# Fitting a nanobody to a PadR-family regulator

A tyrosine on a loop, beside a helical face rich in phenylalanine and histidine, is the landmark of this site. The target is a transcription regulator PadR N-terminal domain-containing protein, and the binder is a 122-residue nanobody.

Target sequence: MTLNRKFFLGFIRIHILHKASQGEIYGVQMIKELENHGYEVSPGTMYPILHALEREGFLKSRKENVQGKIRKYYRITGKGQKILTESRKKVSELTREIMV

Starting nanobody: QVQLQESGGGLVQAGDSLRLSCTTSGSIDRLILVGWFRQAPGEEREFGASILWFGMTVYADSVKGRFTISRDNAKNTVYLQMNSLKAEDTAVYYCAALYPVDKDYSSIKVYWGQGTQVTVSS

Modelled complex:
Amino acid sequence: MTLNRKFFLGFIRIHILHKASQGEIYGVQMIKELENHGYEVSPGTMYPILHALEREGFLKSRKENVQGKIRKYYRITGKGQKILTESRKKVSELTREIMV
Amino acid sequence: QVQLQESGGGLVQAGDSLRLSCTTSGSIDRLILVGWFRQAPGEEREFGASILWFGMTVYADSVKGRFTISRDNAKNTVYLQMNSLKAEDTAVYYCAALYPVDKDYSSIKVYWGQGTQVTVSS
Repeated sequence: MTLNRKFFLGFIRIHILHKASQGEIYGVQMIKELENHGYEVSPGTMYPILHALEREGFLKSRKENVQGKIRKYYRITGKGQKILTESRKKVSELTREIMV
Repeated sequence: QVQLQESGGGLVQAGDSLRLSCTTSGSIDRLILVGWFRQAPGEEREFGASILWFGMTVYADSVKGRFTISRDNAKNTVYLQMNSLKAEDTAVYYCAALYPVDKDYSSIKVYWGQGTQVTVSS
């Protein structure tokens, strides 16, 4: 069975929410974490996902000056935590359909 | 191409614990998820548990609280710790993985292990 990029991007959204539930995150961190797992995700893919998650109310950002550069940190919201919990059920359903 | 091999099955008594292992031929960091399924005679294959590359775990209601999925990246191995085993847990247990075939993730494949028998006697 062959799945498309849209399906993979769904897992990236869940990954971001999962990491954000454990502490604040930022774009370069998430790109590096995916790279360490062998997944090449460009800033042009990552930052739109982060912005969308914030627009949907799942993440909230703050800005901090780090060595003269502005860095945007994201934290998970209560709404984001609910979606993360629901995503576990969706992963279970997809796993059943894809693997059986 | 990914190869999966289960081990750790056997015959145990109700109430016992058993740990299954699924060893992969490549780094488990590169797998989207690894899951455990089981199939009792005459029944359809049933989802049990899965773990995603970033550590999130998912369980079927039938095993939640009794089974724990975990992984050891250094050993390229995913474990299923099965506690408080019951006769109805008797099945062949399969591990399966989702693997991206290419770097842009336009193609993802499913790989299955051969299965390991777990028999729980009352």

Every structure and every verdict on binding here comes from computation, with nothing measured. Numbering runs sequentially along each chain, without an antibody scheme.

Initially, all three binder CDR loops meet the target's Tyr39, while the framework covers its C-terminal helix. Each round makes two binder mutations in the working design, and only favored pairs carry forward.

## Round 1

Trp53Tyr with Ile108Phe is predicted to improve binding, giving a new working design. In CDR2, tyrosine gives up the target's Phe8 and Phe11 but preserves the hydrogen bond to His15, still fits against Leu34, His37 and Tyr39, and adds a backbone hydrogen bond to His37. In CDR3, Phe108 extends from target Leu3 to Phe8, perhaps covering what the tryptophan vacates. Either mutation could be responsible.

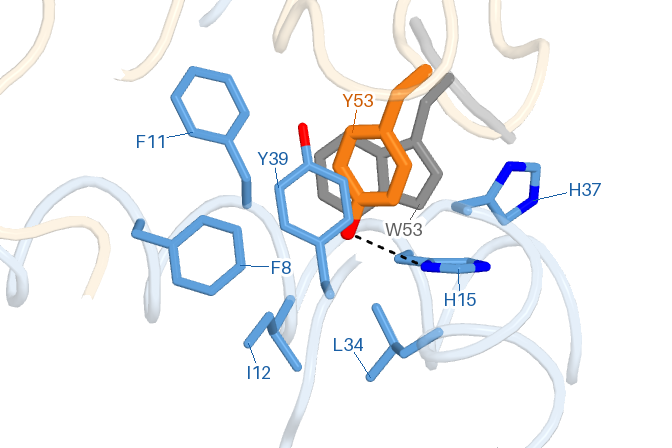
Trp53Tyr near target His15, His37 and Tyr39, with the old side chain gray, the new one orange and target residues blue. Throughout, dashed lines are the polar contacts of just the one model drawn; a bond that most other predictions lack is treated as absent in the text.

## Round 2

Leu31Ile and Thr57Ile are disfavored by the calculation. Before and after, these positions only graze the target, at Tyr39 and Arg88 respectively. Packing at target Phe11 and Ser92 is lost while backbone bonds to Leu3 appear, so the contacts offer no clear explanation.

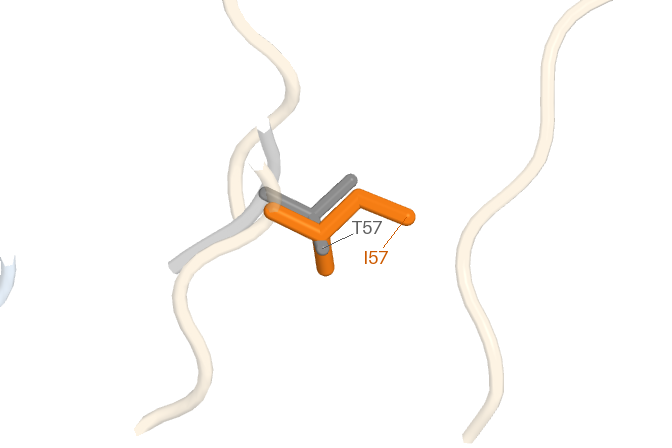
Thr57Ile, with no target residue close enough to draw.

## Round 3

Phe54Leu plus Leu98Lys is predicted to impair binding severely. Phe54 had rested against target Ile14, His15 and His18, and Leu98 against Leu3. The mutant cannot be placed reliably, so blaming the lost ring or the charge in a greasy spot is conjecture.

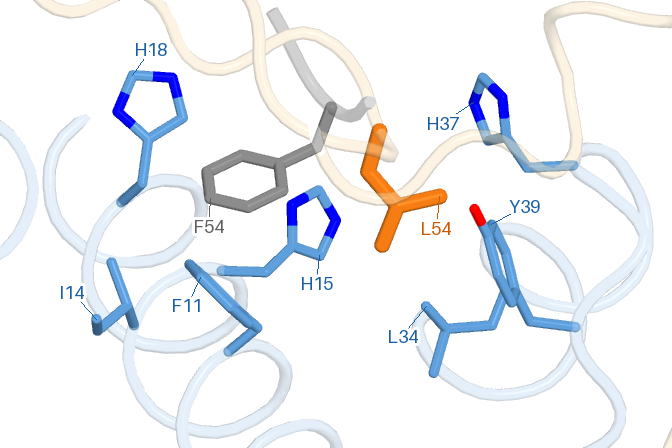
Phe54Leu beside target Ile14, His15 and His18.

## Round 4

The calculation strongly disfavors Tyr53Ser with Lys109His. Serine hydrogen-bonds to target Tyr39 but loses the His15 bond and the ring's packing, probably because it is too short. Position 109 merely brushes target Met1 either way.

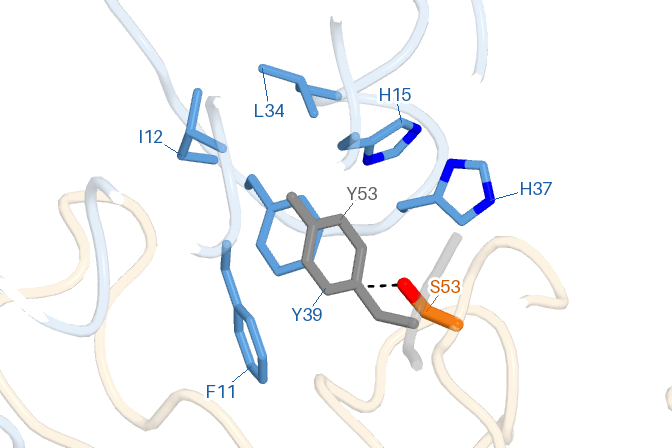
Tyr53Ser among target His15, Leu34, His37 and Tyr39.

## Round 5

Tyr53Phe and Ala97Tyr bring a large predicted loss of binding. Phenylalanine still lies against target Leu34, His37 and Tyr39, but the His15 contact and the backbone bond to His37 vanish. That suggests the hydroxyl matters, although the bulkier residue 97, still only skimming target Met99, could also disturb the binder.

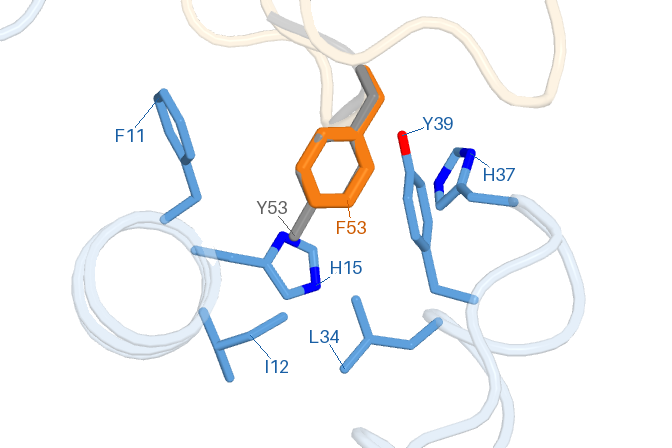
Tyr53Phe near target His15, Leu34 and Tyr39.

## Round 6

Tyr53Thr with Ser107His is heavily disfavored. No trustworthy arrangement of the complex emerges. Ser107 had little contact with the target, so removing the well-connected tyrosine is the likelier cause.

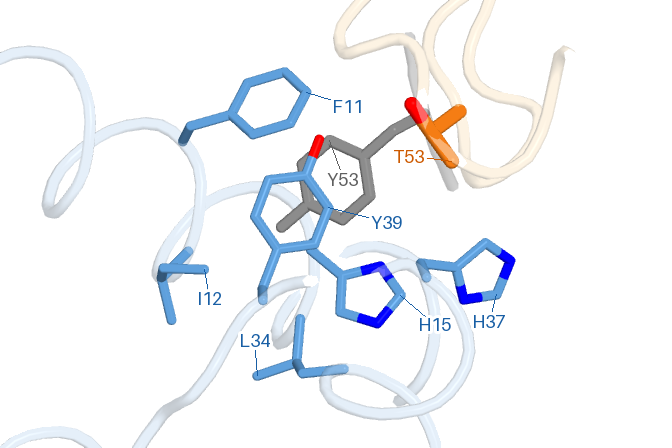
Tyr53Thr facing target His15, His37 and Tyr39.

## Round 7

Asp29Leu and Pro100Val are predicted to improve binding, and both join the working design. In CDR1, the aspartate hardly engaged the target; leucine settles against His37 and Gly38 and makes a backbone hydrogen bond to Tyr39, as binder Arg30 loses its own. Val100 contacts target Tyr39, where proline had no steady partner. Extra nonpolar cover around this loop plausibly helps.

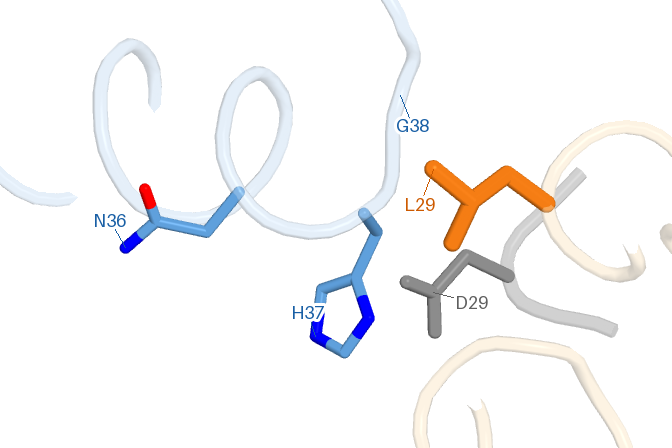
Asp29Leu beside target Asn36, His37 and Gly38.

## Round 8

Tyr53His with Tyr105Gln is strongly disfavored by the calculation. His53 touches target Phe11, His37 and Tyr39 but misses His15. In CDR3, Gln105 stays against target Phe8 and Tyr39 yet loses the hydrogen bond to the Glu40 backbone. Both replacements are polar, but apparently neither has tyrosine's reach.

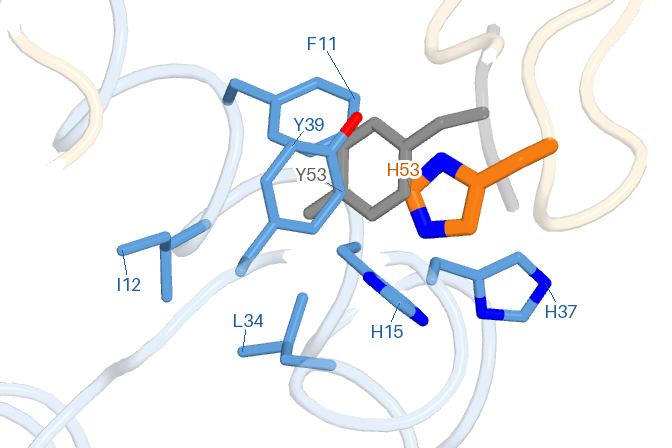
Tyr53His near target Phe11, His15 and Tyr39.

## Round 9

Predicted binding falls sharply with Leu98Ile and Tyr105Lys. The binder's new Ile98 keeps target Phe7 and trades Phe11 for the target's own Ile98. Lys105 abandons target Phe8, Tyr39 and Glu40 and only skims Arg5, which looks the costlier change.

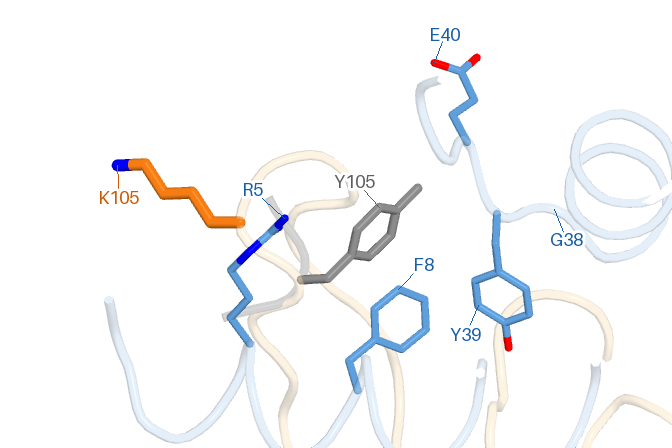
Tyr105Lys near target Arg5, Phe8, Tyr39 and Glu40.

## Round 10

Phe54Leu and Leu98Tyr are predicted to impair binding greatly. Leu54 leaves target Ile14 and His18 for Leu34, His37 and Tyr39, and binder Tyr53 loses its His15 bond. Tyr98 exchanges target Phe7 and Phe11 for Met1, Leu94 and Ile98. These new contacts seem poor compensation for a displaced CDR2.

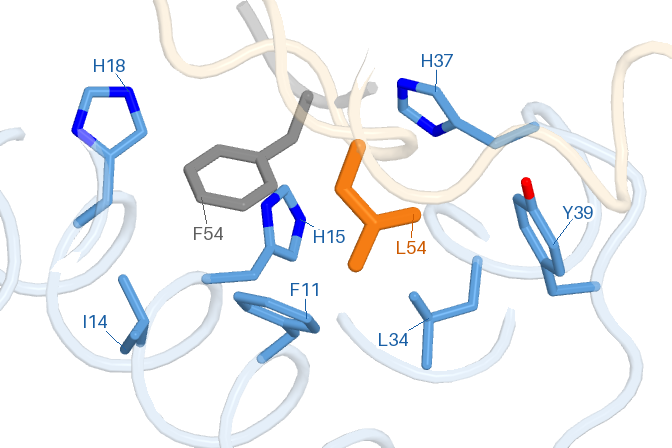
Phe54Leu among target Ile14, His15, His18 and Leu34.

## Round 11

The calculation weighs heavily against Ser50Asn with Phe54Tyr. Asn50 gains a hydrogen bond to target Thr95, and Tyr54 retains Ile14, His15 and His18. Binder Leu33 and Phe47 both lose their contact with Thr95, but the contacts do not readily explain so large a drop.

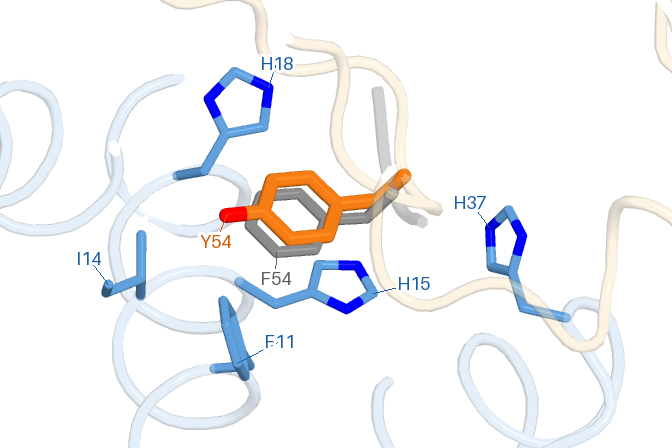
Phe54Tyr against target Ile14, His15 and His18.

## Round 12

Ser50Trp plus Tyr105Phe is strongly disfavored. Unlike the small serine, Trp50 presses on target Thr95 and Met99, seemingly displacing binder Leu33 and Phe47 from Thr95. Phe105 keeps target Phe8 and Tyr39 but has no hydroxyl for the Glu40 backbone. Crowding and the missing bond may both count.

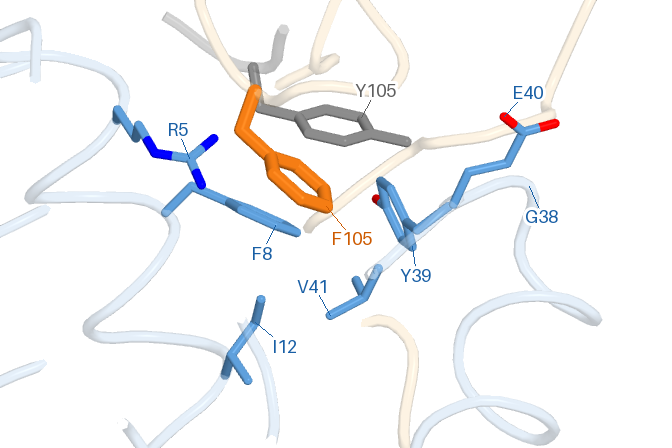
Tyr105Phe near target Phe8, Tyr39 and Glu40.

## Round 13

Tyr53Asp and Phe108Ile are predicted to impair binding markedly. Aspartate hydrogen-bonds to target His37 and Tyr39 but loses His15 and Leu34. Ile108 withdraws from target Asn4, Phe7 and Phe8 toward Met1 and Leu3. Removing two rings probably leaves this aromatic surface poorly covered.

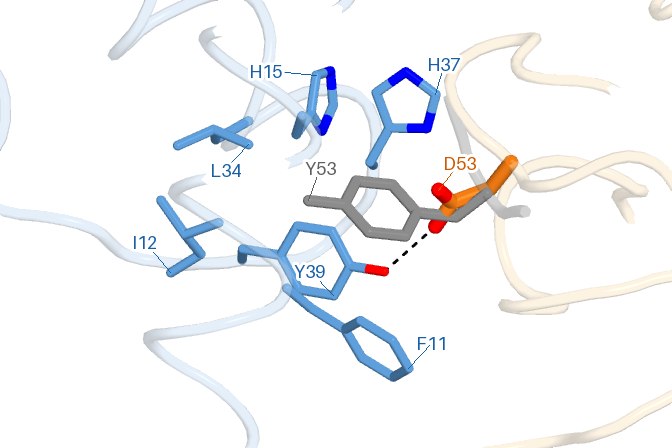
Tyr53Asp among target His15, Leu34, His37 and Tyr39.

## Round 14

Tyr53Ser, now with Ser106Gln, is again heavily disfavored. Ser53 manages only a glancing contact with target His37, and Gln106 loses the backbone bond to target Asn4. Two poor results with different partners cast suspicion on serine at 53.

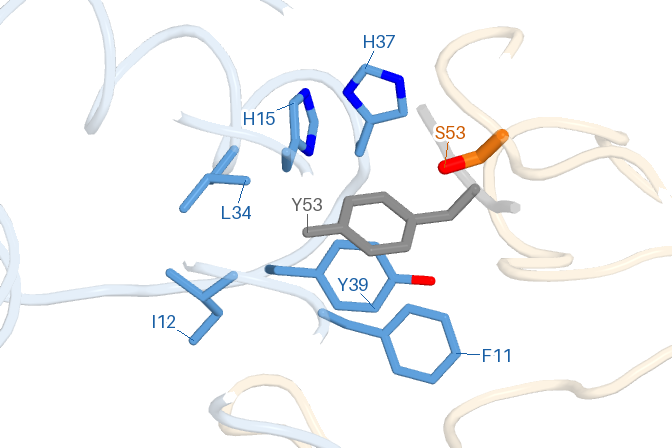
Tyr53Ser near target His15 and His37.

## Round 15

Leu29Pro with Leu33Phe leaves predicted binding about level, and the working design stands. Pro29 has no lasting target contact, but binder Arg30 and Leu31 take over at the target's Gly38 and Tyr39. Phe33 adds target Phe11 to Thr95 and Met99. CDR1 may be adaptable, or a gain may cancel a loss.

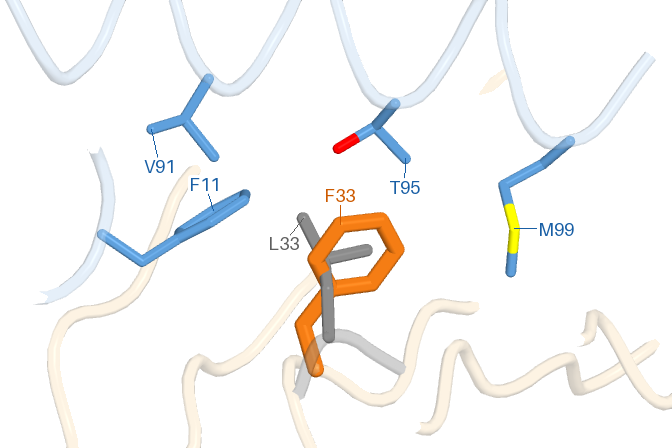
Leu33Phe beside target Phe11, Thr95 and Met99.

## Round 16

Phe54Ile and Asp104Glu are disfavored by the calculation. Ile54 keeps target Ile14, His15 and His18, and Glu104 keeps the backbone bond to Arg5. With the same partners, the cause is uncertain, though a branched side chain may fit the histidines less well than a flat ring.

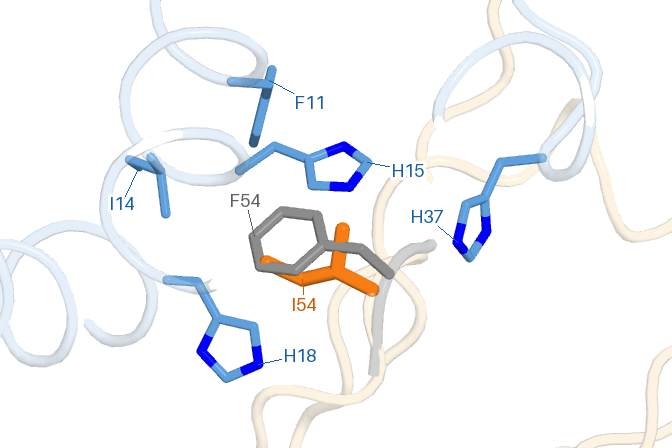
Phe54Ile against target Ile14, His15 and His18.

## Round 17

Tyr53Met with Tyr105Lys is predicted to impair binding substantially. Met53 shifts to target Phe8 and Tyr39, losing His15, while binder Phe54 slips off Ile14 and His18. Lys105 finds no stable partner. Flexible chains appear to be poor substitutes for these rings.

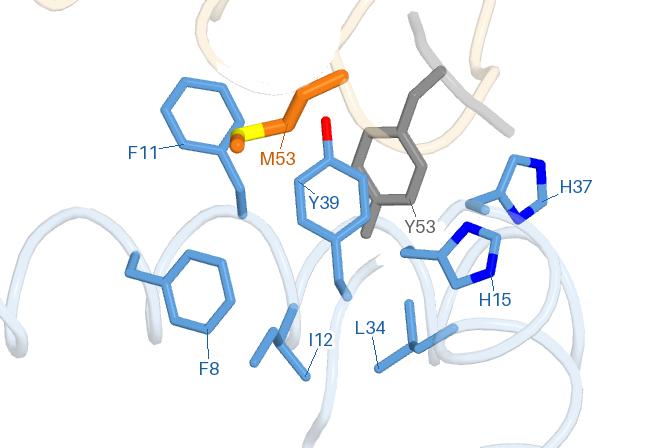
Tyr53Met near target Phe8, His15 and Tyr39.

## Round 18

Lys103Arg and Ser106Thr are favored by the calculation and enter the working design. Thr106 trades a backbone bond to target Asn4 for a main-chain pairing with Leu3, and leans on Arg5. Its β-branched shape may suit this strand-like contact. Position 103 has no consistent target contact either way, though an indirect contribution remains possible.

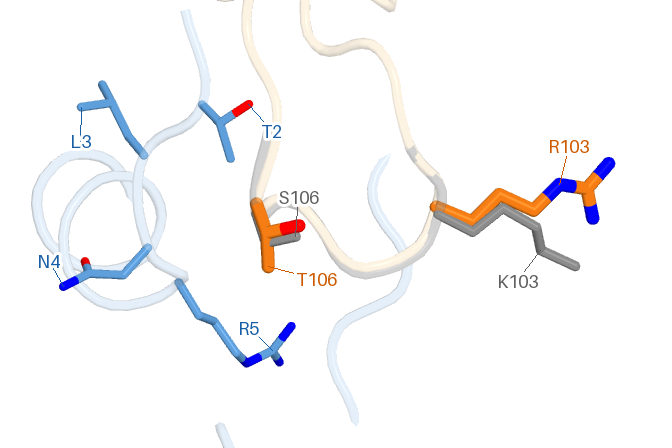
Ser106Thr and Lys103Arg, with target Leu3, Asn4 and Arg5.

## Round 19

Leu33Ile with Tyr105Phe is strongly disfavored. Ile33 swaps target Thr95 for Phe11. Phe105 holds target Phe8 and Tyr39 but again lacks the Glu40 bond, and binder Asp104 and Thr106 both release Arg5. The hydroxyl may help position this stretch of CDR3.

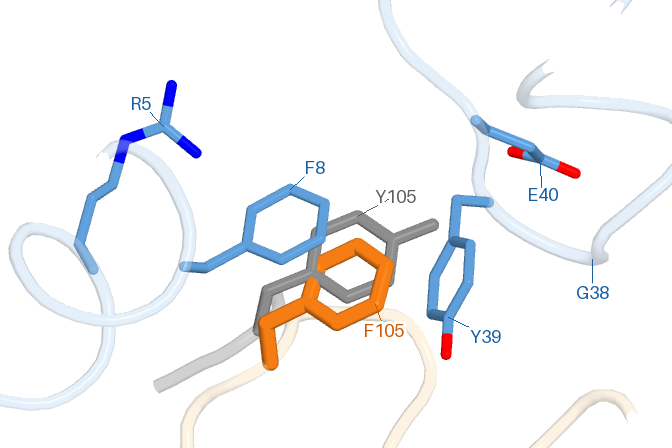
Tyr105Phe near target Arg5, Phe8, Tyr39 and Glu40.

## The final design

The best design comes from round 18 and carries Asp29Leu, Trp53Tyr, Pro100Val, Lys103Arg, Ser106Thr and Ile108Phe. Its interface is modelled with confidence, and it is predicted to bind far better than the start.

Final nanobody: QVQLQESGGGLVQAGDSLRLSCTTSGSILRLILVGWFRQAPGEEREFGASILYFGMTVYADSVKGRFTISRDNAKNTVYLQMNSLKAEDTAVYYCAALYVVDRDYTSFKVYWGQGTQVTVSS

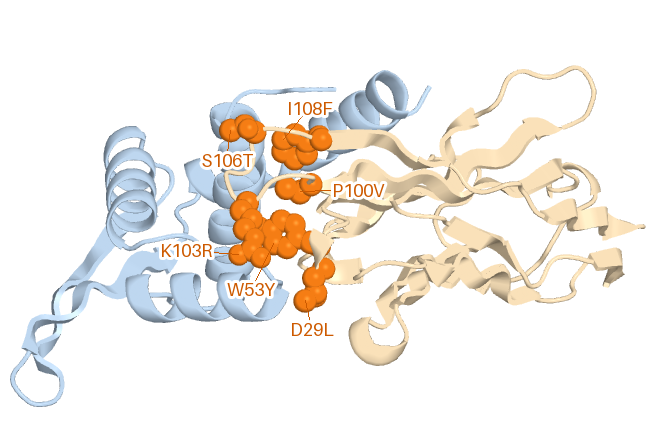
The final complex, with the target pale blue, the binder pale orange and side chains that differ from the start as orange spheres.

## What this target wants

The predictions favor two binder tyrosines flanking the target's Tyr39, each combining ring packing with a hydrogen bond: Tyr53 to target His15, and Tyr105 to the target's Glu40 backbone. They also favor phenylalanine at 54, against target Ile14, His15 and His18.

Around these, the preferred design puts binder Leu29 on the target's His37–Gly38 stretch, Phe108 on target Phe7 and Phe8, and Thr106 along the target's N-terminus. Binder Leu33, Phe37, Phe47, Val58, Val110 and Trp112 give nonpolar cover to the target's C-terminal helix, though most go untested.

The calculations argue against small, charged or flexible residues at 53 and 105, removing either hydroxyl, replacing Phe54, enlarging Ser50, and putting lysine or tyrosine at binder position 98. Because mutations come in pairs, each preference is an inference, firmest where it recurs with different partners.